The target was a DNA-directed RNA polymerase subunit from Pentapetalae: MEGLNVSDAKLMVYVHPSKSNNVPQAILRELSSLLFSYIETFDGVVLAYDVDILDKSARILSGLHPYFGVRLKAKLLLFSPKPDMLLEGKVVKLTQDSIHVIVLGFSSAIIAEDDIRQEFKYKLKHGEERFASRSNKRHVIKVGTMIRFLVKSVDKEILHISGSLIPAQTGSIRLLDKNSEDVLLTDRGNKKRRESDGETKTRDHGTVGGNAFSLNNDHPIKKSKRHKIANNN

The starting design was a three-helix minibinder: QDEDFIDNVRELARQLAREYLQSEDPEERRLFLRAIEQLAEFVQEKESSKEYDDDFREMLEDLIEEFEEALEEAEEQ

Here is the predicted structure of the unmutated complex.
């Protein structure tokens, strides 16, 4: 699916002098606290990091700061959904008026009635809600179905996505992949998973957002820690 | 809510594994595997917590085994 990309980042991690006997582990703990959280400076959820420490020795910050900074270079795997992207997710709820989807186990997407193409008809069968295509009876969308949908808009503060099943490329992945094989017997099919990696950026990471999972992880941004991450030019 | 957590983490791992298998870029493939590894570490921290009953911890252990098997298969590629 789209919206997953690798980004280069240059970071400054602040370490309290009391942790100076194990600086590499203090750095890794600080970076791990960013995982599965929306980070404003990256405009995305950090799914993975891979780091290369640039400074061989810590620098003492000027002034009255008790911390010292370590500069590092990281490659980040980001989930950063944007309008016009094709995403994939699992249907978790259906009503006559909407389809509710979870993306990557944590991001909510909603497909409103006006964004469901007319070939799909709402049906209630033996207490199970579904949308079924009038033009292809094997094309059924119900709870548990993996679907591909087009992003219309994203509310970044809560990771809510408004999606669409209007395009012909959208619907049940199992059916779409089968149709792609039937149509493109001599072709490799549509393979576009990566945005351009020309987005190599020197970006700080801002305030850590909430945890991407619904479970409360004791607020991953509770700041009793002395480690800090700041913008690195 | 506990079943939701297990299902959500499994879904994340499944989608990451799917993206790994579809990627031809070595850097992307490495980071998708790294994401699954870091997700497994996150689950292991949850398993070690005393907040959860034995049934939930067993589900977390099963999930960790699923991740370890997926990572081993990926290394053979």
């Amino acid at each position: 699916m789209e919206g997953l990309n690798v980004s280069d980042a240059k970071l400054m991690v602040y370490v309290h002098p009391s942790k100076s006997n194990n600086v590499p582990q203090a750095i890794l703990r600080e970076l791990s606290s960013l995982l599965f959280s929306y980070i404003e400076t990256f405009d995305g959820v950090v799914l993975a990091y891979d780091v290369d420490i640039l400074d061989k020795s810590a620098r003492i910050l000027s002034g009255l700061h008790p911390y010292f900074g370590v500069r590092l270079k990281a490659k980040l795997l980001l989930f950063s959904p944007k309008p016009d992207m094709l995403l994939e997710g699992k249907v978790v709820k259906l009503t006559q008026d909407s389809i509710h989807v979870i993306v990557l186990g944590f991001s909510s997407a909603i497909i409103a009635e006006d964004d469901i193409r007319q070939e799909f008809k709402y049906k209630l069968k033996h207490g199970e809600e579904r949308f079924a295509s009038r033009s292809n009876k094997r094309h059924v969308i119900k709870v548990g179905t993996m679907i591909r949908f087009l992003v219309k808009s994203v509310d970044k503060e809560i990771l809510h996505i408004s999606g669409s099943l209007i395009p012909a490329q959208t619907g049940s992945i199992r059916l779409l992949d089968k149709n792609s094989e039937d149509v493109l017997l001599t072709d490799r099919g549509n393979k576009k998973r990566r945005e351009s990696d020309g987005e190599t950026k020197t970006r700080d990471h801002g305030t850590v957002g909430g945890n991407a999972f619904s479970l409360n992880n004791d607020h991953p941004i509770k700041k009793s820690k002395r480690h800090k991450i700041a913008n690195n030019n | 809510q506990d079943e939701d957590f297990i299902d959500n983490v499994r879904e994340l791992a499944r989608q990451l594994a799917r993206e790994y298998l579809q990627s031809e870029d070595p850097e992307e493939r490495r980071l998708f595997l790294r994401a699954i590894e870091q997700l497994a570490e996150f689950v292991q921290e949850k398993e070690s917590s005393k907040e959860y009953d034995d049934d939930f911890r067993e589900m977390l252990e099963d999930l960790i085994e699923e991740f370890e098997e997926a990572l081993e298969e990926a290394e053979e590629q």

The site consisted largely of target strands and loops. Binder helix 1 lay against target Phe36, Leu104 and Gly105 and formed a salt bridge to Glu88. Helix 2 covered target Leu4, Val6, Leu77 and Phe36, with salt bridges to Asp50 and Lys75. All structures and binding effects described here were computed, not measured.

## Mutant 1

Following Asn8 to Val, Arg30 to Tyr and Ala35 to Pro, the binder was predicted to bind far more weakly than the starting design, which remained the current lead. Tyr30 still touched target Asp50 but could not form arginine's salt bridge, and Val8 only grazed target Gly105. Pro35 met target Leu47 and Ala48, but proline may have distorted helix 2, and the binder docked differently.

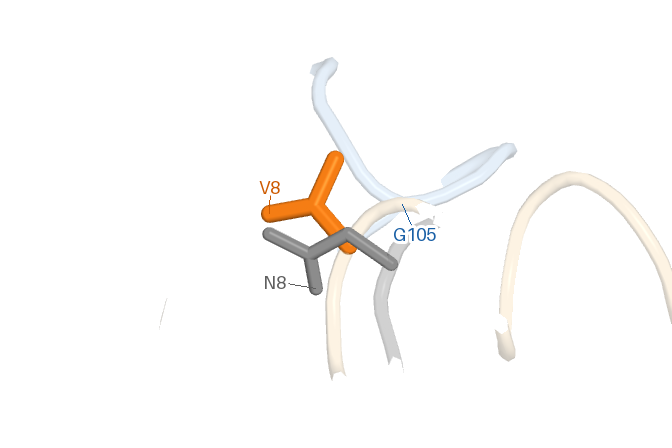
Asn8 to Val near target Gly105, with the old binder laid onto the new pose, the old side chain gray, the new one orange and the target blue. The close-ups each come from a single predicted structure, whose polar contacts are dashed; a bond that most other predictions lack is treated as absent in the text.

## Mutant 2

When Gln22 to Asp, Leu31 to Val and Ala35 to Val were put into the binder, predicted affinity fell sharply. No reliable binding arrangement emerged. Leu31 had rested on target Val6 and Leu77, which a shorter valine might not reach, and two β-branched residues may also have weakened helix 2.

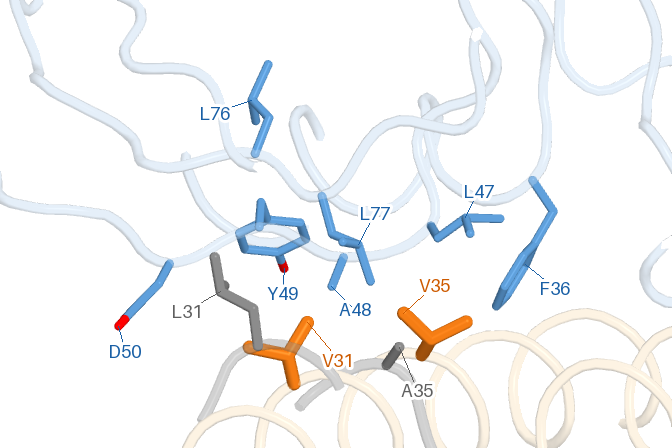
Leu31 to Val and Ala35 to Val, laid onto the earlier pose near target Leu47, Ala48 and Leu77.

## Mutant 3

With Phe5 to Trp, Leu12 to Ile and Glu27 to Trp, binding was expected to be much weaker than the current lead's. The binder could not be placed with confidence. All three original residues had touched the target: Phe5 at Leu215, Leu12 at Phe36, Leu104 and Phe213, and Glu27 at Val6 and Lys75. Tryptophan could not replace the salt bridge to that lysine.

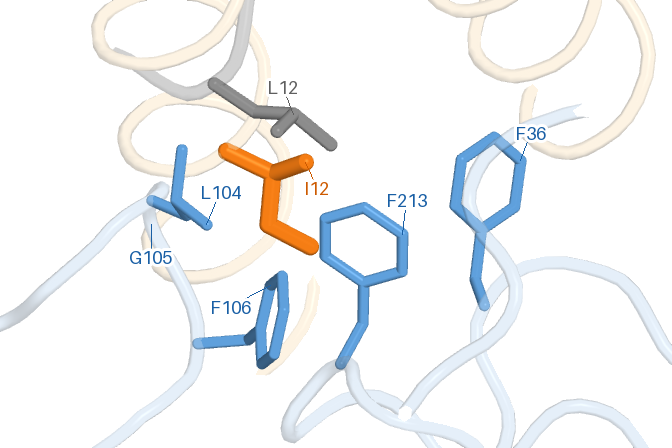
Leu12 to Ile, laid onto the earlier pose near target Phe36, Leu104 and Phe213.

## Mutant 4

The mutant combining Leu12 to Ile, Leu39 to Val and Phe42 to Tyr was predicted to bind far less tightly. Its position on the target was again uncertain. The three original side chains had all contacted target Phe36, so reshaping them together probably disrupted one hydrophobic cluster.

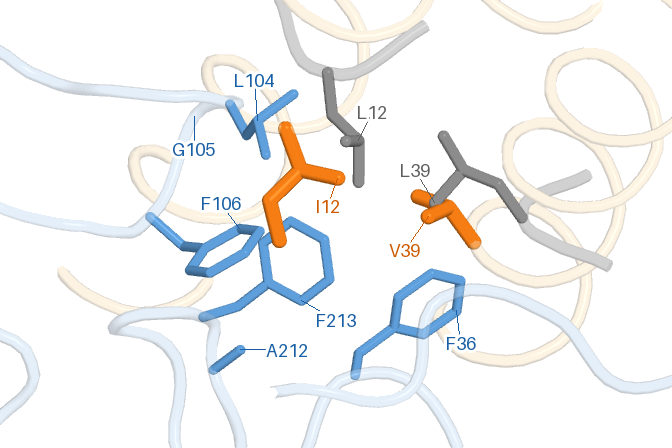
Leu12 to Ile and Leu39 to Val, laid onto the earlier pose near target Phe36, Leu104 and Phe213.

## Mutant 5

The substitutions Asp4 to Glu, Leu31 to Met and Arg34 to Leu left a stronger predicted binder, which became the current lead. Met31 kept leucine's contacts with target Val6 and Leu77 and added Ala48, Tyr49, Asp50, Lys75 and Leu76. As the binder shifted, residue 34 moved from target Ala48 to Asp50, while residue 4 stayed out of contact. Methionine's long, flexible chain plausibly fitted these strands better, although its contribution was not isolated.

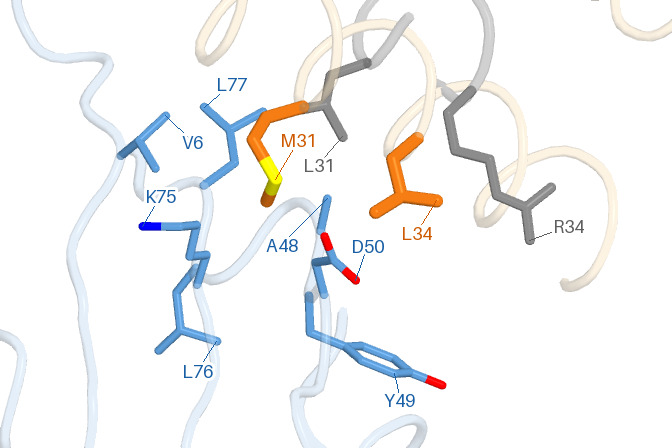
Leu31 to Met and Arg34 to Leu, with target Val6, Ala48, Asp50 and Leu77.

## Mutant 6

Introducing Gln1 to Ser, Phe5 to Trp and Phe42 to Ile raised predicted binding, and all three were carried into the current lead. Ile42 retained the contact with target Phe36 and added Leu35, suggesting that an aliphatic chain suited this nonpolar patch. Binder positions 1 and 5 had no stable contact just before or after the change, but indirect effects were possible. The gain came despite the loss of a salt bridge between binder Arg18 and target Asp177.

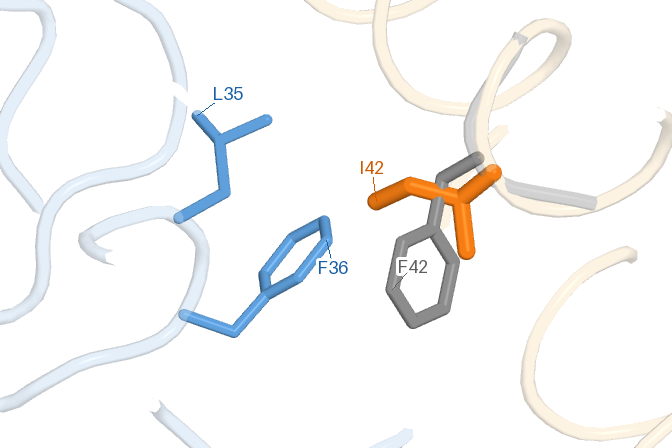
Phe42 to Ile beside target Leu35 and Phe36, overlaid in the new pose.

## Mutant 7

Following Glu3 to Gln, Glu4 to Ser and Arg14 to Ile, the binder was predicted to bind more weakly. Positions 3 and 4 made no lasting contact in either form, and Ile14 lost only arginine's glancing approach to target Gly210 and Phe213. The binder shifted, but the contacts offered little explanation.

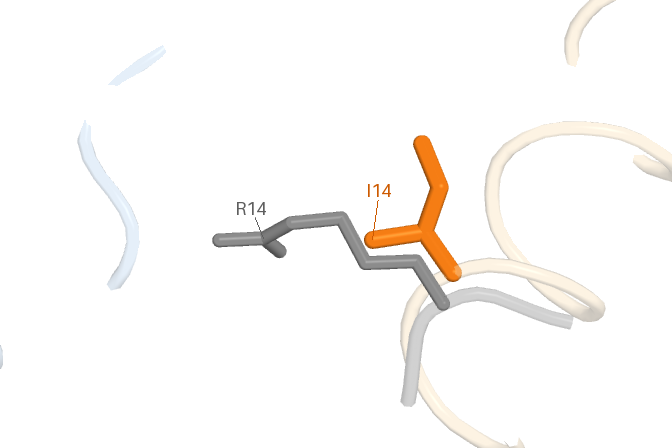
Arg14 to Ile, overlaid in the new pose, with no target residue close enough to draw.

## Mutant 8

When Glu4 to Ile, Arg18 to Lys and Leu21 to Phe were put in, computed affinity fell. Lys18 preserved the salt bridge to target Glu88 but lay near the like charge of Arg148. Ile4 and Phe21 made no stable contact. Binder Gln15 traded its hydrogen bonds to the backbone of target Glu88 and Leu104 for another bond to Glu88, possibly a poor exchange.

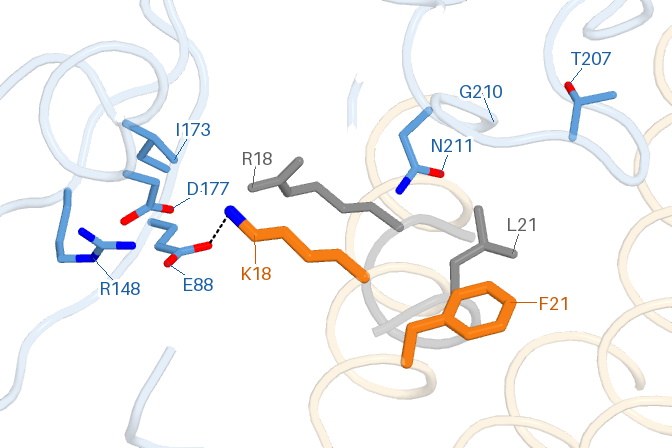
Arg18 to Lys and Leu21 to Phe, with target Glu88, Arg148 and Thr207.

## Mutant 9

With Glu24 to Asp, Phe32 to Asp and Glu66 to Ile, binding was expected to be weaker than the current lead's. Phe32 had covered target Leu4 and Leu77, whereas Asp32 scarcely reached Leu77. Positions 24 and 66 were out of contact, so replacing a ring with a carboxylate beside two leucines was the likeliest cause.

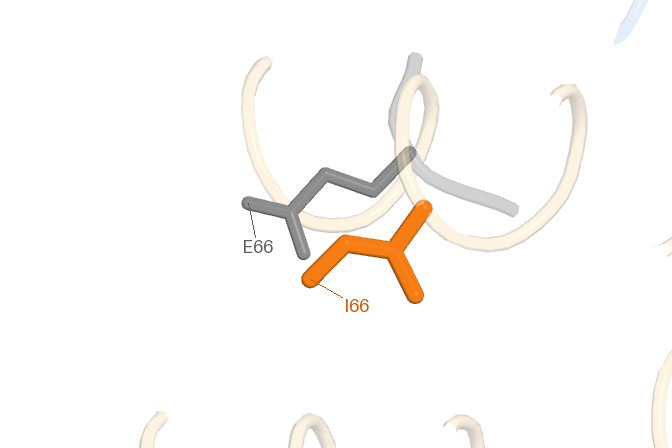
Glu66 to Ile, overlaid in the new pose, with no target residue close enough to draw.

## Mutant 10

The mutant combining Glu11 to Asn, Glu27 to Asp and Leu34 to Phe was predicted to bind much less tightly. Asn11 gained a hydrogen bond to the backbone of target Gly105, and Phe34 stayed against target Asp50. However, the shorter Asp27 lost target Val6 and the Lys75 salt bridge. Binder Arg30 also lost its salt bridge, and Leu39 left target Phe36, suggesting that helix 2 had loosened along its length.

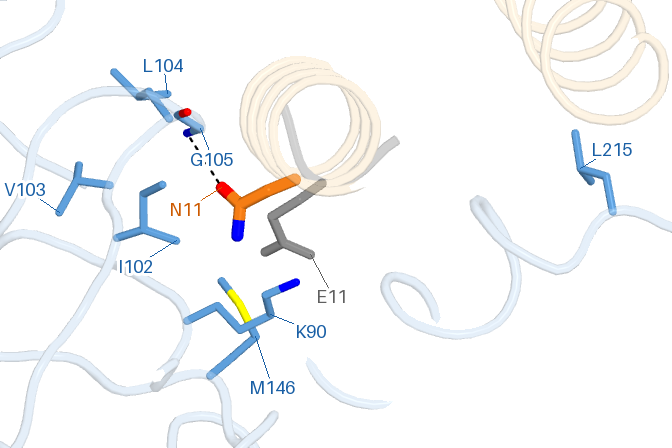
Glu11 to Asn, with target Lys90 and Gly105.

## Mutant 11

The substitutions Arg14 to Leu, Glu24 to Ser and Gln38 to Phe left a weaker predicted binder. Leu14 reached target Leu185, and Phe38 added contacts with target Leu35 and Phe36. The ring, however, could not reproduce glutamine's hydrogen bond to the backbone of target Tyr49, and binder Ile42 lost target Leu35. These losses may have outweighed the added nonpolar contact.

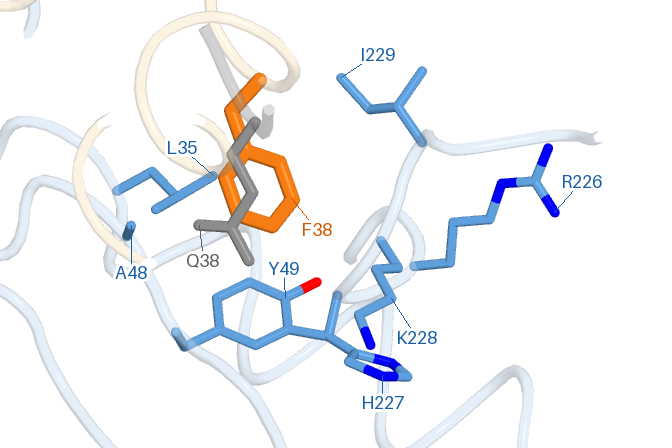
Gln38 to Phe near target Leu35, Ala48 and Tyr49, overlaid in the new pose.

## Mutant 12

Introducing Arg14 to His, Leu21 to Val and Phe67 to Tyr lowered predicted binding. None of the new residues engaged the target steadily, and only faint contacts with target Thr207, Gly210 and Phe213 disappeared. These did not clearly account for the decline.

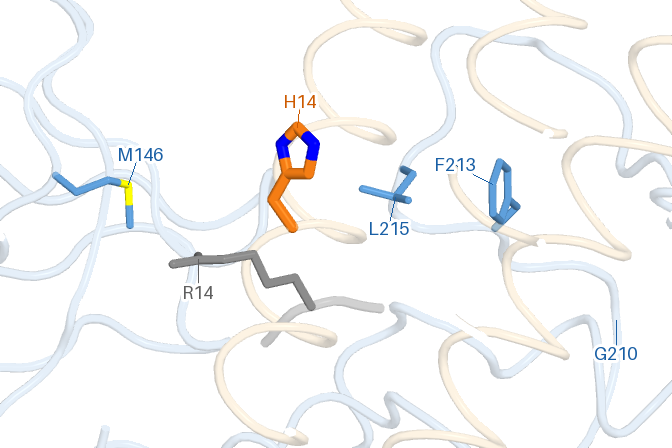
Arg14 to His, with target Met146, Gly210 and Phe213.

## Mutant 13

Following Ser1 to Ala, Leu16 to Asn and Glu73 to Gln, the binder was predicted to bind about as strongly as before, and the current lead was kept. Position 16 remained marginal to the interface. Gln73 gained a hydrogen bond to target Asp187, perhaps offsetting the contacts that binder Gln15 and Ile42 lost with target Met146 and Leu35.

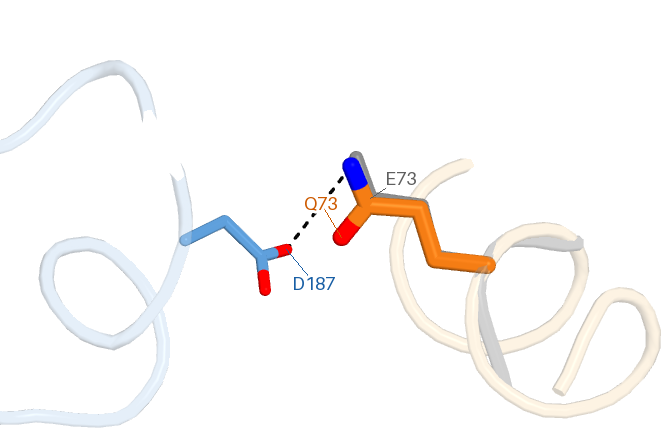
Glu73 to Gln beside target Asp187, overlaid in the new pose.

## Mutant 14

When Asn8 to Gln, Glu24 to Leu and Ala70 to Pro were put in, modelled affinity fell steeply. The binder took up a different orientation, with residue 8 moving from target Gly105 to Pro24 and residue 70 leaving target Phe213. Proline lacks a backbone amide hydrogen and may have disrupted helix 3.

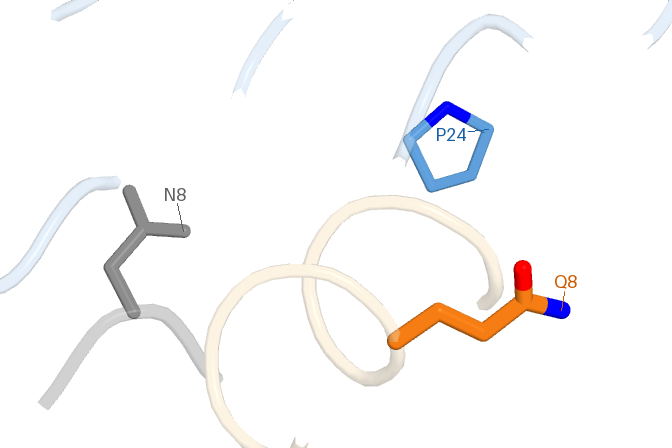
Asn8 to Gln beside target Pro24, overlaid in the new pose.

## Mutant 15

With Glu19 to Trp, Leu21 to Ser and Ser23 to Gln, binding was expected to be weaker than the current lead's. Glu19 had touched target Met1 and Leu4 and hydrogen-bonded to the Met1 backbone, whereas Trp19 kept only Leu4. That bond may have been worth more than relief from the like charge of target Glu88. Ser21 and Gln23 made no lasting contact.

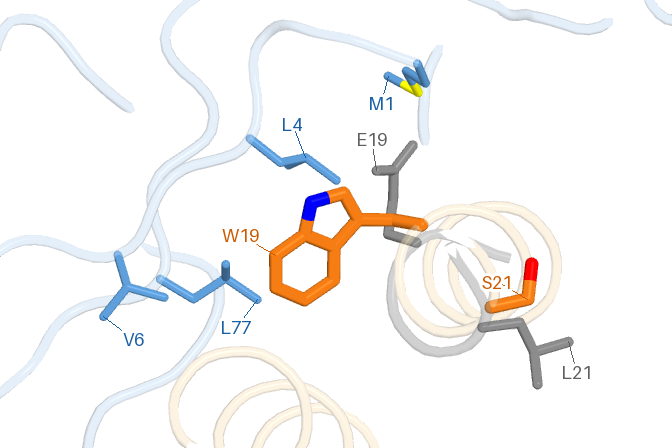
Glu19 to Trp and Leu21 to Ser, with target Met1 and Leu4, overlaid in the new pose.

## Mutant 16

The mutant combining Glu4 to Val, Arg18 to His and Gln38 to Arg was predicted to bind far less tightly. His18 lost the salt bridge to target Glu88. Arg38 left target Ala48 and Tyr49 for Leu35, giving up the backbone hydrogen bond, and binder Leu39 came away from target Phe36. Removing a polar anchor from each of two helices probably contributed.

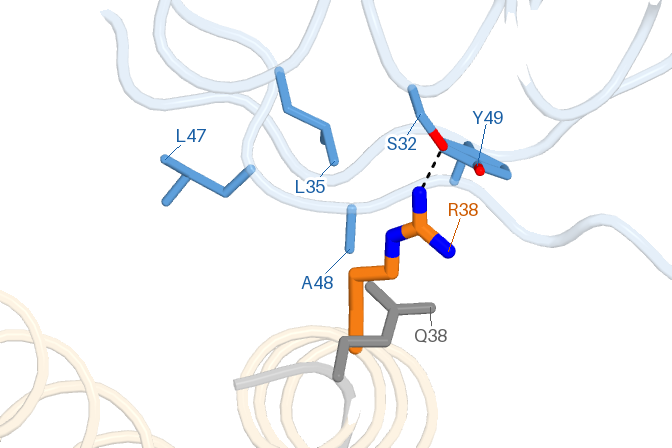
Gln38 to Arg, with target Leu35, Ala48 and Tyr49.

## What the predictions favored

The best design was mutant 6, which also carried the substitutions of mutant 5: SDEEWIDNVRELARQLAREYLQSEDPEERRMFLLAIEQLAEIVQEKESSKEYDDDFREMLEDLIEEFEEALEEAEEQ

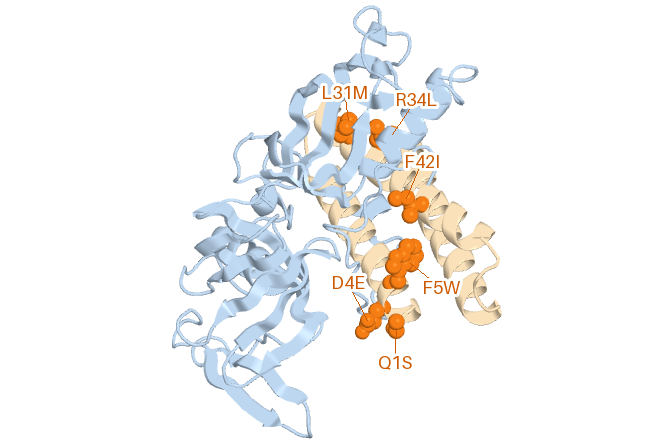
The final complex, with the target pale blue, the binder pale orange and side chains that differ from the start as orange spheres.

Because substitutions came in threes, preferences at single positions remained inferences. The predictions favored a nonpolar binder face, with flexible Met31 across the target strands bearing Val6, Ala48 and Leu77, Leu34 alongside it, and aromatic Phe32 on target Leu4 and Leu77. Around target Phe36 they favored the binder's aliphatic Leu12, Leu39 and Ile42.

They also favored polar side chains with sufficient reach. Binder Arg18, Glu27 and Arg30 paired with target Glu88, Lys75 and Asp50, respectively, while binder Gln15, Glu19 and Gln38 hydrogen-bonded to the target backbone. The changes to avoid, on these predictions, were proline within helices, β-branched residues at binder positions 12, 31 and 39, a negative charge at 32, shortened salt-bridge partners, and bulky replacements for the residues that bonded to the target backbone.